Designing a minibinder against RsmD

The target is the 16S rRNA (guanine(966)-N(2))-methyltransferase RsmD from Bacteroidota.

Target sequence: MRIISGSLKGKRITAPSNLPVRPTTDFAKEALFNIINNQWYFDEIVVLDLFSGIGSISLEFASRGAKKVTSVDNYFGCVKFLEETSKKLELDNIINTQKNDAIKYVSKKAVKGYDIVFADPPYDLAEEDYKKLLDGVLENGWLEEEGNFILEHPDSIKFEDHPRFVQHKKYGNVHFSFFE

Starting binder: QLPLDISALSPDDQARLRARFEKFPKRMLYALANMGDMSEARFRGFVARVAKGTGIDEERLYQVFLKHREALRAAQ

In silico complex, binder last:
């Protein structure tokens, strides 16, 4: 993966080949972060990265100066890799890793709200589980008052009829739906 | 200092609204700048969140933000 901007701009980070990694779309990541940059100062935001994987999104937020990033993933290998990588890059004061099931994690009441909650679940996630994820994030206090939930999803599922839906962006085969 | 006419609100409600802008400065200013382009649902959702967060009467806030929204649309 490649860091696009911030203190680590242009840095390439290679994950072990045995970890489950979806091909990175630098175009989609750049477009997403341009939208975020228009609406928040990075150094003022606290981020929750659900299904964080090897940390492509978490590391980008940290590189751009996010105040804190909590990275949740159920795969021990991904959690360990991101934790170790964060230490090597001196980002372990920003990035906090959690080994947990993301839907279960947000099914509980939040201790605090986040300015941005991002989720990139596996594309084979059942429609029922997308609903649980949305309900958890939007109803259990995980969003700060002016926060957004940003969900990456396949073309096969749509959210335009959801009462908290804000907008949908498509970059190639990558879809982001925004909720507030 | 706000790019929004809040003179219709009580002095206490004006202070509450200013405090909201201090708490979420870029988000609130972004909303003001783009309010003309918001869908009706997004606009009403924004007003409701600000009312809940400030304790200001939602209908009064709606009229304040609606005036601004309409001014932005007229300037297009």
């Amino acid at each position: 993966m490649r860091i696009i901007s911030g203190s680590l701009k242009g840095k390439r980070i290679t994950a072990p080949s045995n970890l489950p990694v979806r091909p990175t779309t630098d175009f989609a990541k750049e477009a997403l972060f341009n939208i975020i940059n228009n609406q928040w100062y990075f150094d003022e935001i606290v981020v929750l990265d659900l299904f964080s994987g090897i940390g492509s999104i978490s590391l980008e937020f940290a590189s751009r100066g996010a105040k804190k990033v909590t990275s949740v993933d159920n795969y021990f290998g991904c959690v360990k890799f991101l934790e170790e990588t964060s230490k090597k890059l001196e980002l372990d004061n920003i990035i906090n890793t959690q080994k947990n099931d993301a839907i279960k994690y947000v099914s509980k009441k939040a201790v605090k709200g986040y300015d941005i909650v991002f989720a990139d679940p596996p594309y084979d996630l059942a429609e029922e589980d997308y609903k649980k994820l949305l309900d958890g994030v939007l109803e259990n206090g995980w969003l700060e008052e002016e926060g957004n939930f940003i969900l990456e999803h396949p073309d096969s599922i749509k959210f335009e009829d959801h009462p908290r839906f804000v907008q949908h962006k498509k970059y190639g085969n990558v879809h982001f739906s925004f909720f507030e | 200092q706000l790019p929004l006419d809040i003179s219709a609100l009580s002095p206490d409600d004006q202070a509450r609204l200013r405090a909201r802008f201090e708490k979420f400065p870029k988000r609130m200013l972004y909303a003001l700048a783009n309010m003309g382009d918001m869908s009706e649902a997004r606009f009403r959702g924004f007003v409701a969140r600000v009312a809940k967060g400030t304790g200001i009467d939602e209908e009064r806030l709606y009229q304040v933000f609606l005036k601004h929204r309409e001014a932005l649309r007229a300037a297009q």

Every structure and outcome here is predicted by computation, and none has been verified by measurement.

1. The binder's R20, in helix 1, lies against the target's E145 and E146 and forms salt bridges with them. Is complex formation favoured or disfavoured by R20Y? Neither; predicted formation is about the same, and the starting design remains the current lead. The tyrosine gives up the salt bridges but rests on E146 and hydrogen bonds to it, while the binder's R27 trades its packing on E146 for a backbone hydrogen bond with the target's Q39. In this setting, the gains may offset the losses.

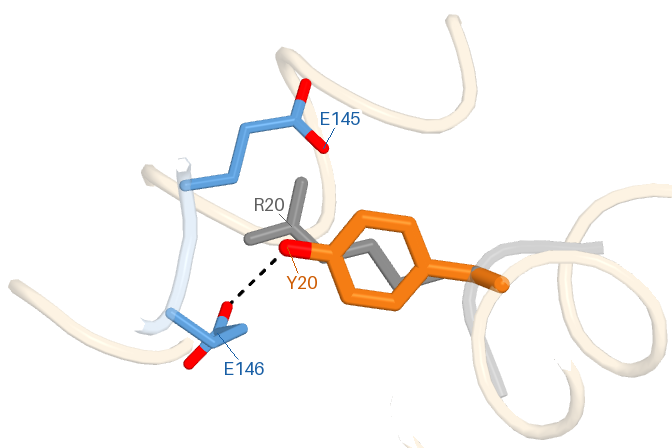
R20Y beside the target's E145 and E146, with the old side chain in gray, the new one in orange and target residues in blue. These views use one predicted model apiece and draw its polar contacts as dashes; a bond that most other predictions lack is treated as absent in the text.

2. Neither A31 in the binder's helix 2 nor G45 in its helix 3 has a steady contact with the target. Would you expect A31K and G45R together to improve, impair or maintain binding? They are predicted to improve it, and both enter the current lead. K31 forms salt bridges with the target's E146 and E180, and R45 hydrogen bonds to the backbone of the target's P163. Long, positive side chains plausibly reach partners that alanine and glycine cannot, though we cannot divide the credit between the substitutions.

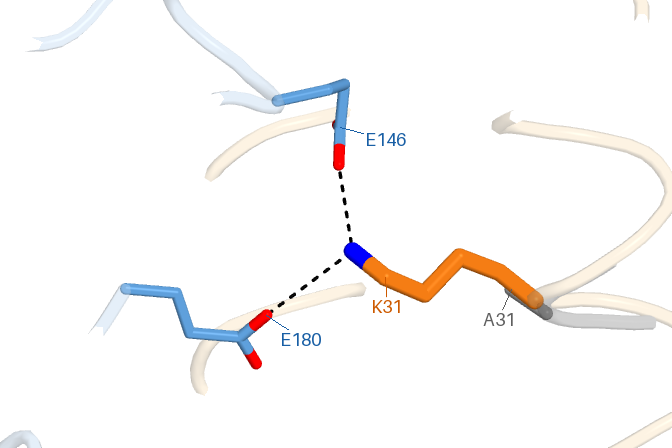
A31K with the target's E146 and E180.

3. The binder's L29, in helix 2, makes no lasting contact with the target. If the current lead acquires L29R, which way does binding move? Probably nowhere; the prediction stays flat, and leucine is kept. The arginine finds no steady partner either, which suggests that extra positive charge does little unless it is placed where the target can meet it.

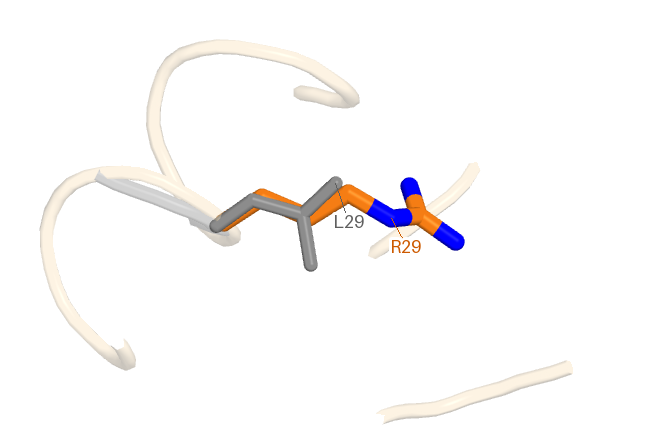
L29R, with no target residue near enough to be drawn.

4. Back in helix 1, the binder's R20 leans on the target's E145 and pairs with the charges of E145 and E146. Does R20K favour or disfavour the complex? Neither, by the prediction, so arginine stays. Lysine retains only the salt bridge to E145. Keeping a positive charge beside this acidic loop may be enough here, particularly as the binder's K31 also engages E146.

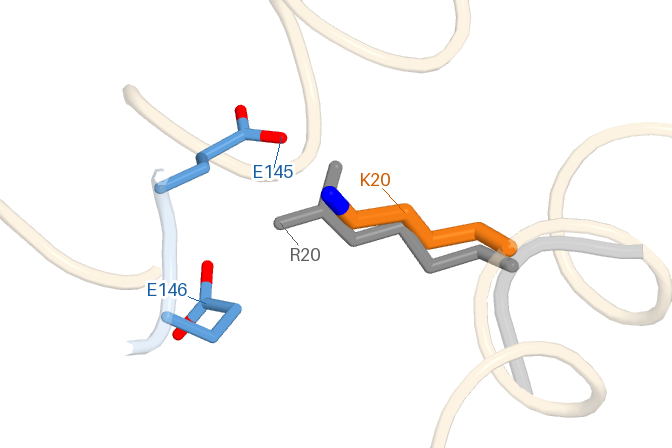
R20K next to the target's E145 and E146.

5. The binder's K26, in helix 2, hydrogen bonds to the backbone of the target's N37 and lies along N38, Q39, W40 and Y41. What is your estimate for K26I: does it improve, impair or maintain binding? It likely impairs it, in the model, and is dropped. Isoleucine still touches Q39, W40 and Y41 but loses N37 and N38. The binder's R27 gains packing against the target's Q39 while losing its backbone hydrogen bond there and its bond to N148, and the binder's M28 leaves the target's E146. A short, branched hydrocarbon cannot replace lysine's amino group, and the change seems to unsettle its neighbours.

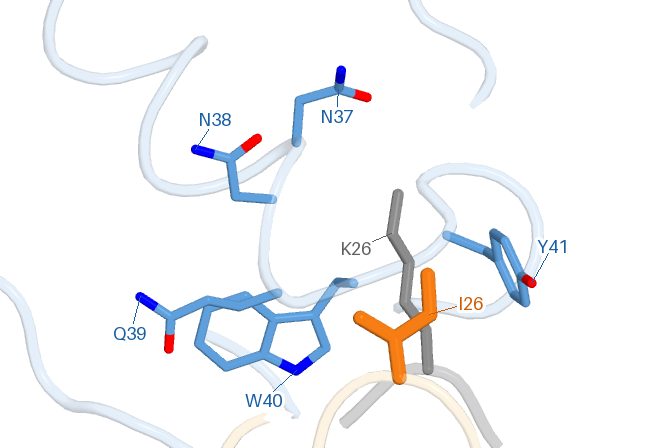
K26I against the target's N37, N38, Q39, W40 and Y41.

6. The binder's Y30, in helix 2, rests on the target's Q39. Its R49, in helix 3, hydrogen bonds to the backbone of the target's E145 and forms a salt bridge with E146. Suppose the current lead takes on Y30F and R49K: where does binding go? Downward, the prediction says, and neither is kept. F30 still meets Q39 and also touches the target's N38, whereas K49 loses arginine's contacts and sits near the target's positive R164. Those losses and the repulsion offer a plausible explanation, but removing the tyrosine hydroxyl could also matter.

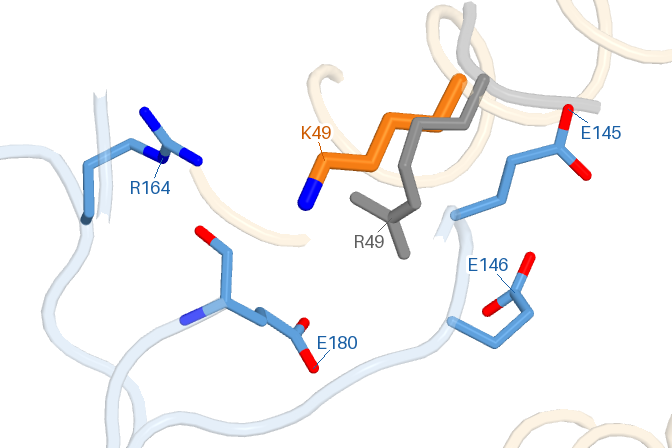
R49K among the target's E145, E146, R164 and E180.

7. The binder's K26 holds the target's stretch from N37 to Y41, while its R49 holds the target's E145 backbone and E146. Is complex formation favoured or disfavoured by K26E with R49H? It is predicted to be strongly disfavoured, and the current lead stands. The variant cannot be placed reliably on the target, so there are no new contacts to read. Reversing one positive charge and largely removing another probably suits this acidic surface poorly, although neither substitution can be blamed alone.

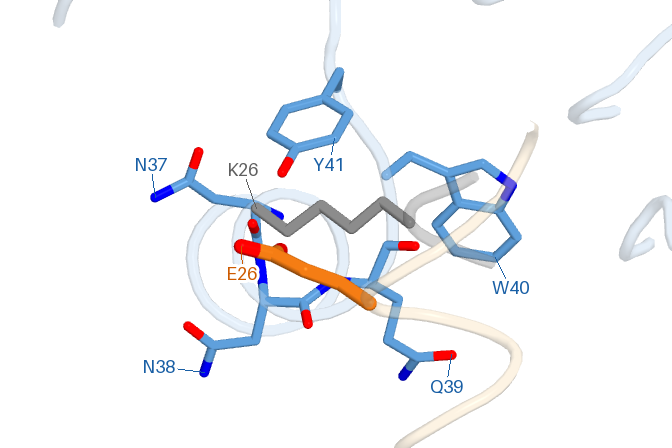
K26E with target residues N37 through Y41.

8. In helix 2, the binder's Y30 touches the target's Q39. The binder's R27 hydrogen bonds to the target's Q39, N148 and E146 backbone, lies against W40 and E146, and forms a salt bridge with E180; its own backbone also bonds to that of Q39. Should R27L with Y30T improve, impair or maintain binding? The pair is expected to impair it severely and is discarded. No dependable bound arrangement emerges. Shortening both side chains may remove too much support around Q39, but this round cannot tell us whether either substitution would be tolerated alone.

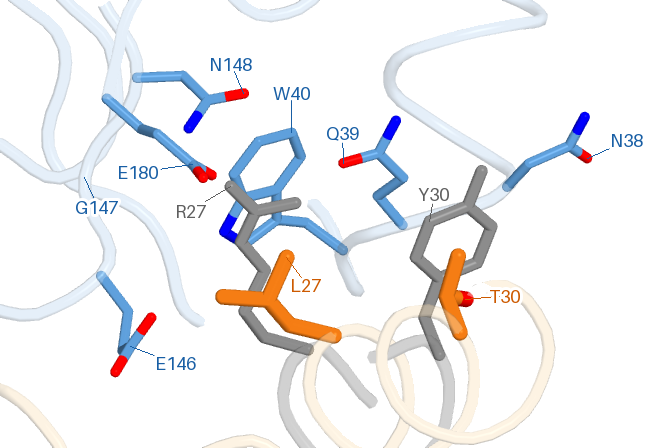
R27L and Y30T near target residues including Q39, W40, E146, N148 and E180.

9. The binder's F24, in the loop between helices 1 and 2, sits against the target's E144, E145 and E146. Imagine the current lead with F24Y: in which direction does binding move? Upward, most likely, and on that prediction the substitution is carried forward. Y24 touches only E146, and the binder's K23 loses its salt bridge to E145. A hydroxyl may suit such polar surroundings, but the contacts themselves do not explain the gain.

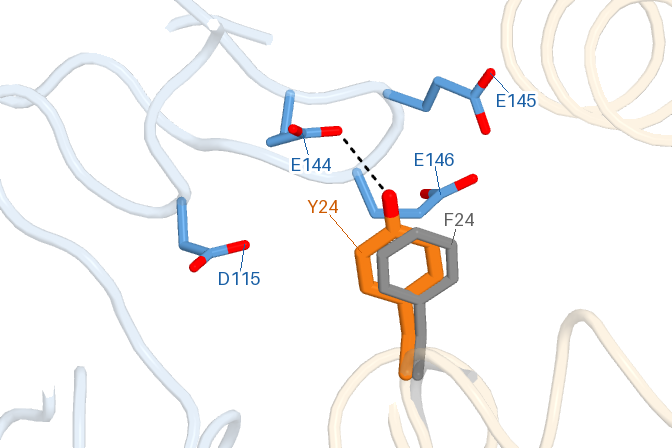
F24Y with the target's D115, E144, E145 and E146.

10. The binder's G53, in helix 3, only grazes the target's E145. Is the complex favoured or disfavoured by G53Q? Disfavoured, as modelled, so glycine remains. Glutamine both presses against E145 and hydrogen bonds to it, so the new contacts do not account for the decline. Perhaps fitting a side chain into this space costs more than those contacts return.

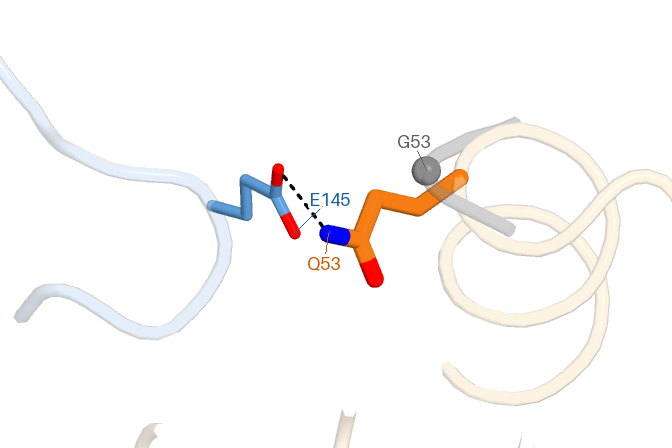
G53Q beside the target's E145.

11. The binder's R27 now hydrogen bonds with the target's Q39, N148 and E146 backbone, rests on W40 and pairs with E180. Do you expect R27I to improve, impair or maintain binding? It is predicted to improve it, and joins the current lead. Isoleucine gives up arginine's polar side-chain contacts but keeps the backbone hydrogen bond with Q39 and nestles against Q39 and W40. Elsewhere in the binder, K23 regains its salt bridge to the target's E145, Y24 gains packing and a hydrogen bond there, and K26 slips off the target's N38. Compact hydrophobic packing may let the neighbouring loop settle better. Losing arginine is therefore unlikely to explain round 8 by itself.

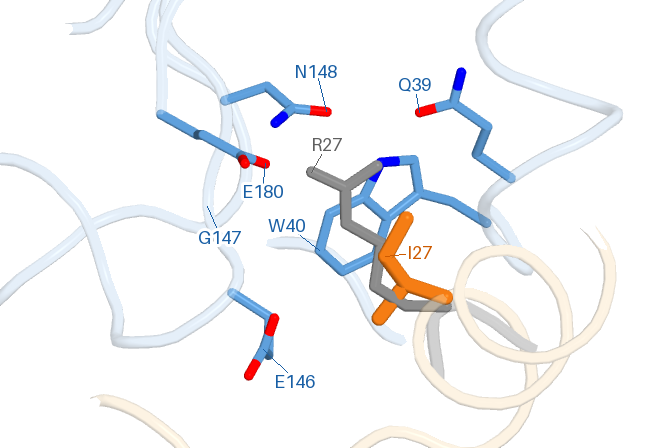
R27I near target residues including Q39, W40, E146, N148 and E180.

12. With I27 in place, the binder's G53 still just brushes the target's E145. If this version of the current lead acquires G53Q, which way does binding move? Sharply downward, by the prediction, and glycine is again retained. Glutamine lies against E145, this time without a hydrogen bond. Setbacks in both backgrounds suggest that glycine's small size or backbone freedom matters here.

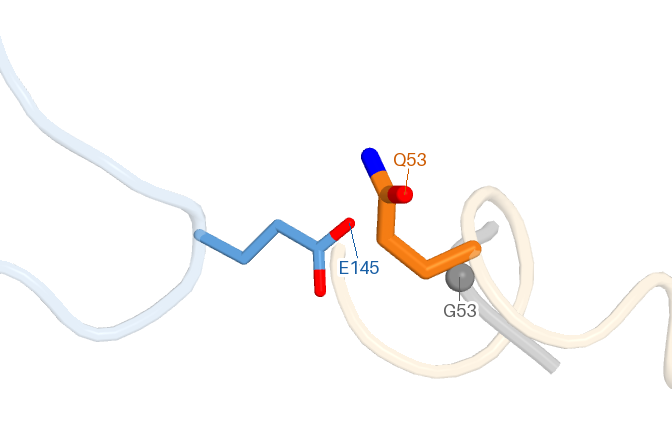
G53Q in the I27 background, with the target's E145.

13. The binder's R20 lies against the target's E145 and E146 and forms salt bridges with them, as it does in the starting design. Is complex formation now favoured or disfavoured by R20Y? Heavily disfavoured in the model, so arginine stays. The variant has no trustworthy placement on the target, although the same substitution is neutral in round 1. The intervening substitutions may have made the interface more dependent on a positive charge here, so tolerance in one background need not carry over to another.

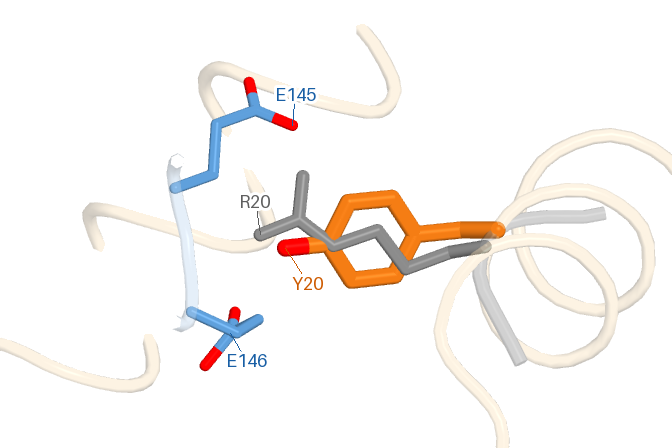
R20Y overlaid on the current lead's pose, with the target's E145 and E146.

14. The binder's loop residue Y24 now hydrogen bonds to the target's E144 and E145 and lies against E145 and E146. Would Y24H improve, impair or maintain binding? It likely impairs it, as computed, and tyrosine is kept. Histidine instead touches the target's W40, E44 and D115, hydrogen bonding to D115. The binder's K23 gains a salt bridge with the target's E144, while its P25 loses contact with the target's E44. The smaller ring appears to abandon the acidic loop for partners that do not make up the loss.

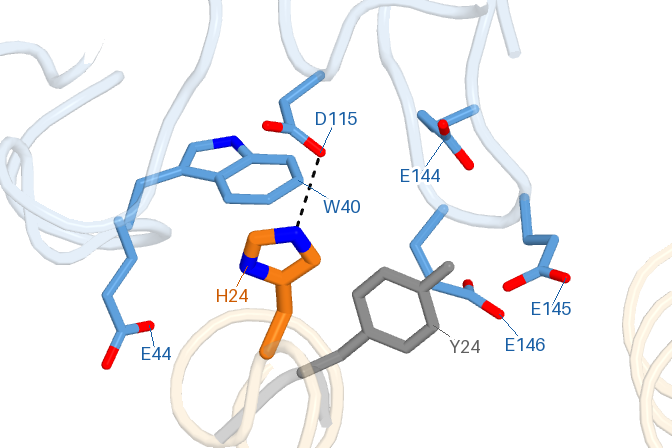
Y24H among the target's W40, E44, D115, E144, E145 and E146.

15. The binder's K26 still bonds to the backbone of the target's N37 and runs alongside Q39, W40 and Y41. Were the current lead to acquire K26W, where would binding go? Far downward, according to the prediction, and lysine is retained. No reliable complex is available to inspect. Tryptophan may be too bulky, and like isoleucine and glutamate it lacks the flexible, positively tipped chain that seems to suit this site.

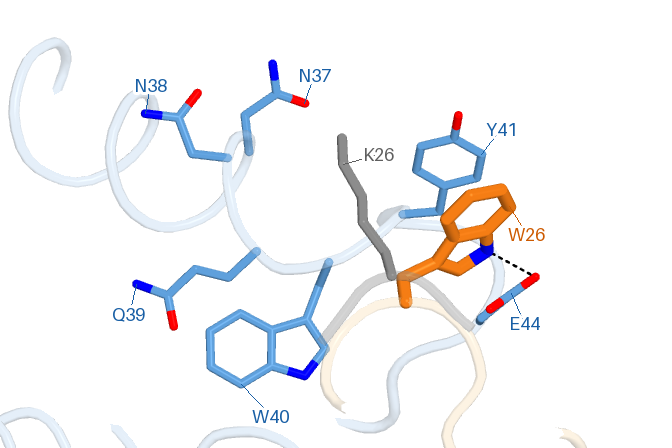
K26W with the target's N37 through Y41 and E44.

The best design overall comes from round 11 and carries F24Y, R27I, A31K and G45R. It is predicted to bind far better than the starting design, and its interface is modelled with confidence.

Final binder: QLPLDISALSPDDQARLRARFEKYPKIMLYKLANMGDMSEARFRRFVARVAKGTGIDEERLYQVFLKHREALRAAQ

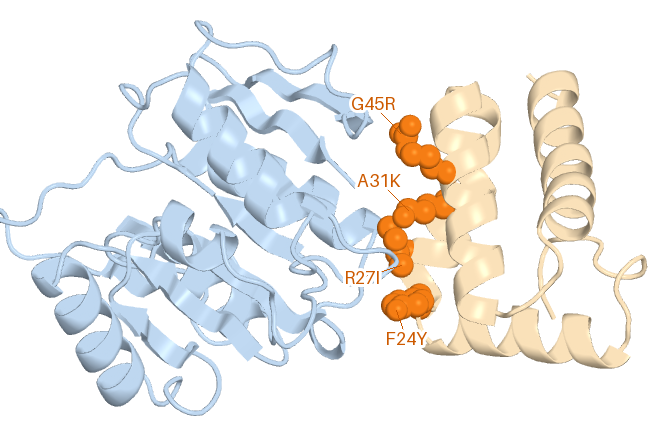
The whole final complex, with the target in pale blue, the binder in pale orange and the side chains that differ from the start as orange spheres.

What, then, does this target want from a binder? The predictions favour positive side chains aimed at the target's E145, E146 and E180, supplied by the binder's R20, K23, K31, R42 and R49. They favour tyrosine at binder position 24, beside the target's E144 to E146. The binder's R45, tested only together with K31, reaches the target's P163 backbone, and its R42 also rests on the target's V166.

Along the target's N37 to Y41, the predictions favour close packing and hydrogen bonds to the backbone, with lysine at binder position 26 and isoleucine at 27, flanked by the binder's P25 and Y30. They argue against isoleucine or tryptophan at 26, histidine at 24, glutamine at 53 and, in the final background, tyrosine at 20. Keeping Y30 and R49 looks prudent, though each is changed only alongside another residue. Above all, the predictions reward placement: a charge without a partner adds little, and an extra contact does not guarantee a better design.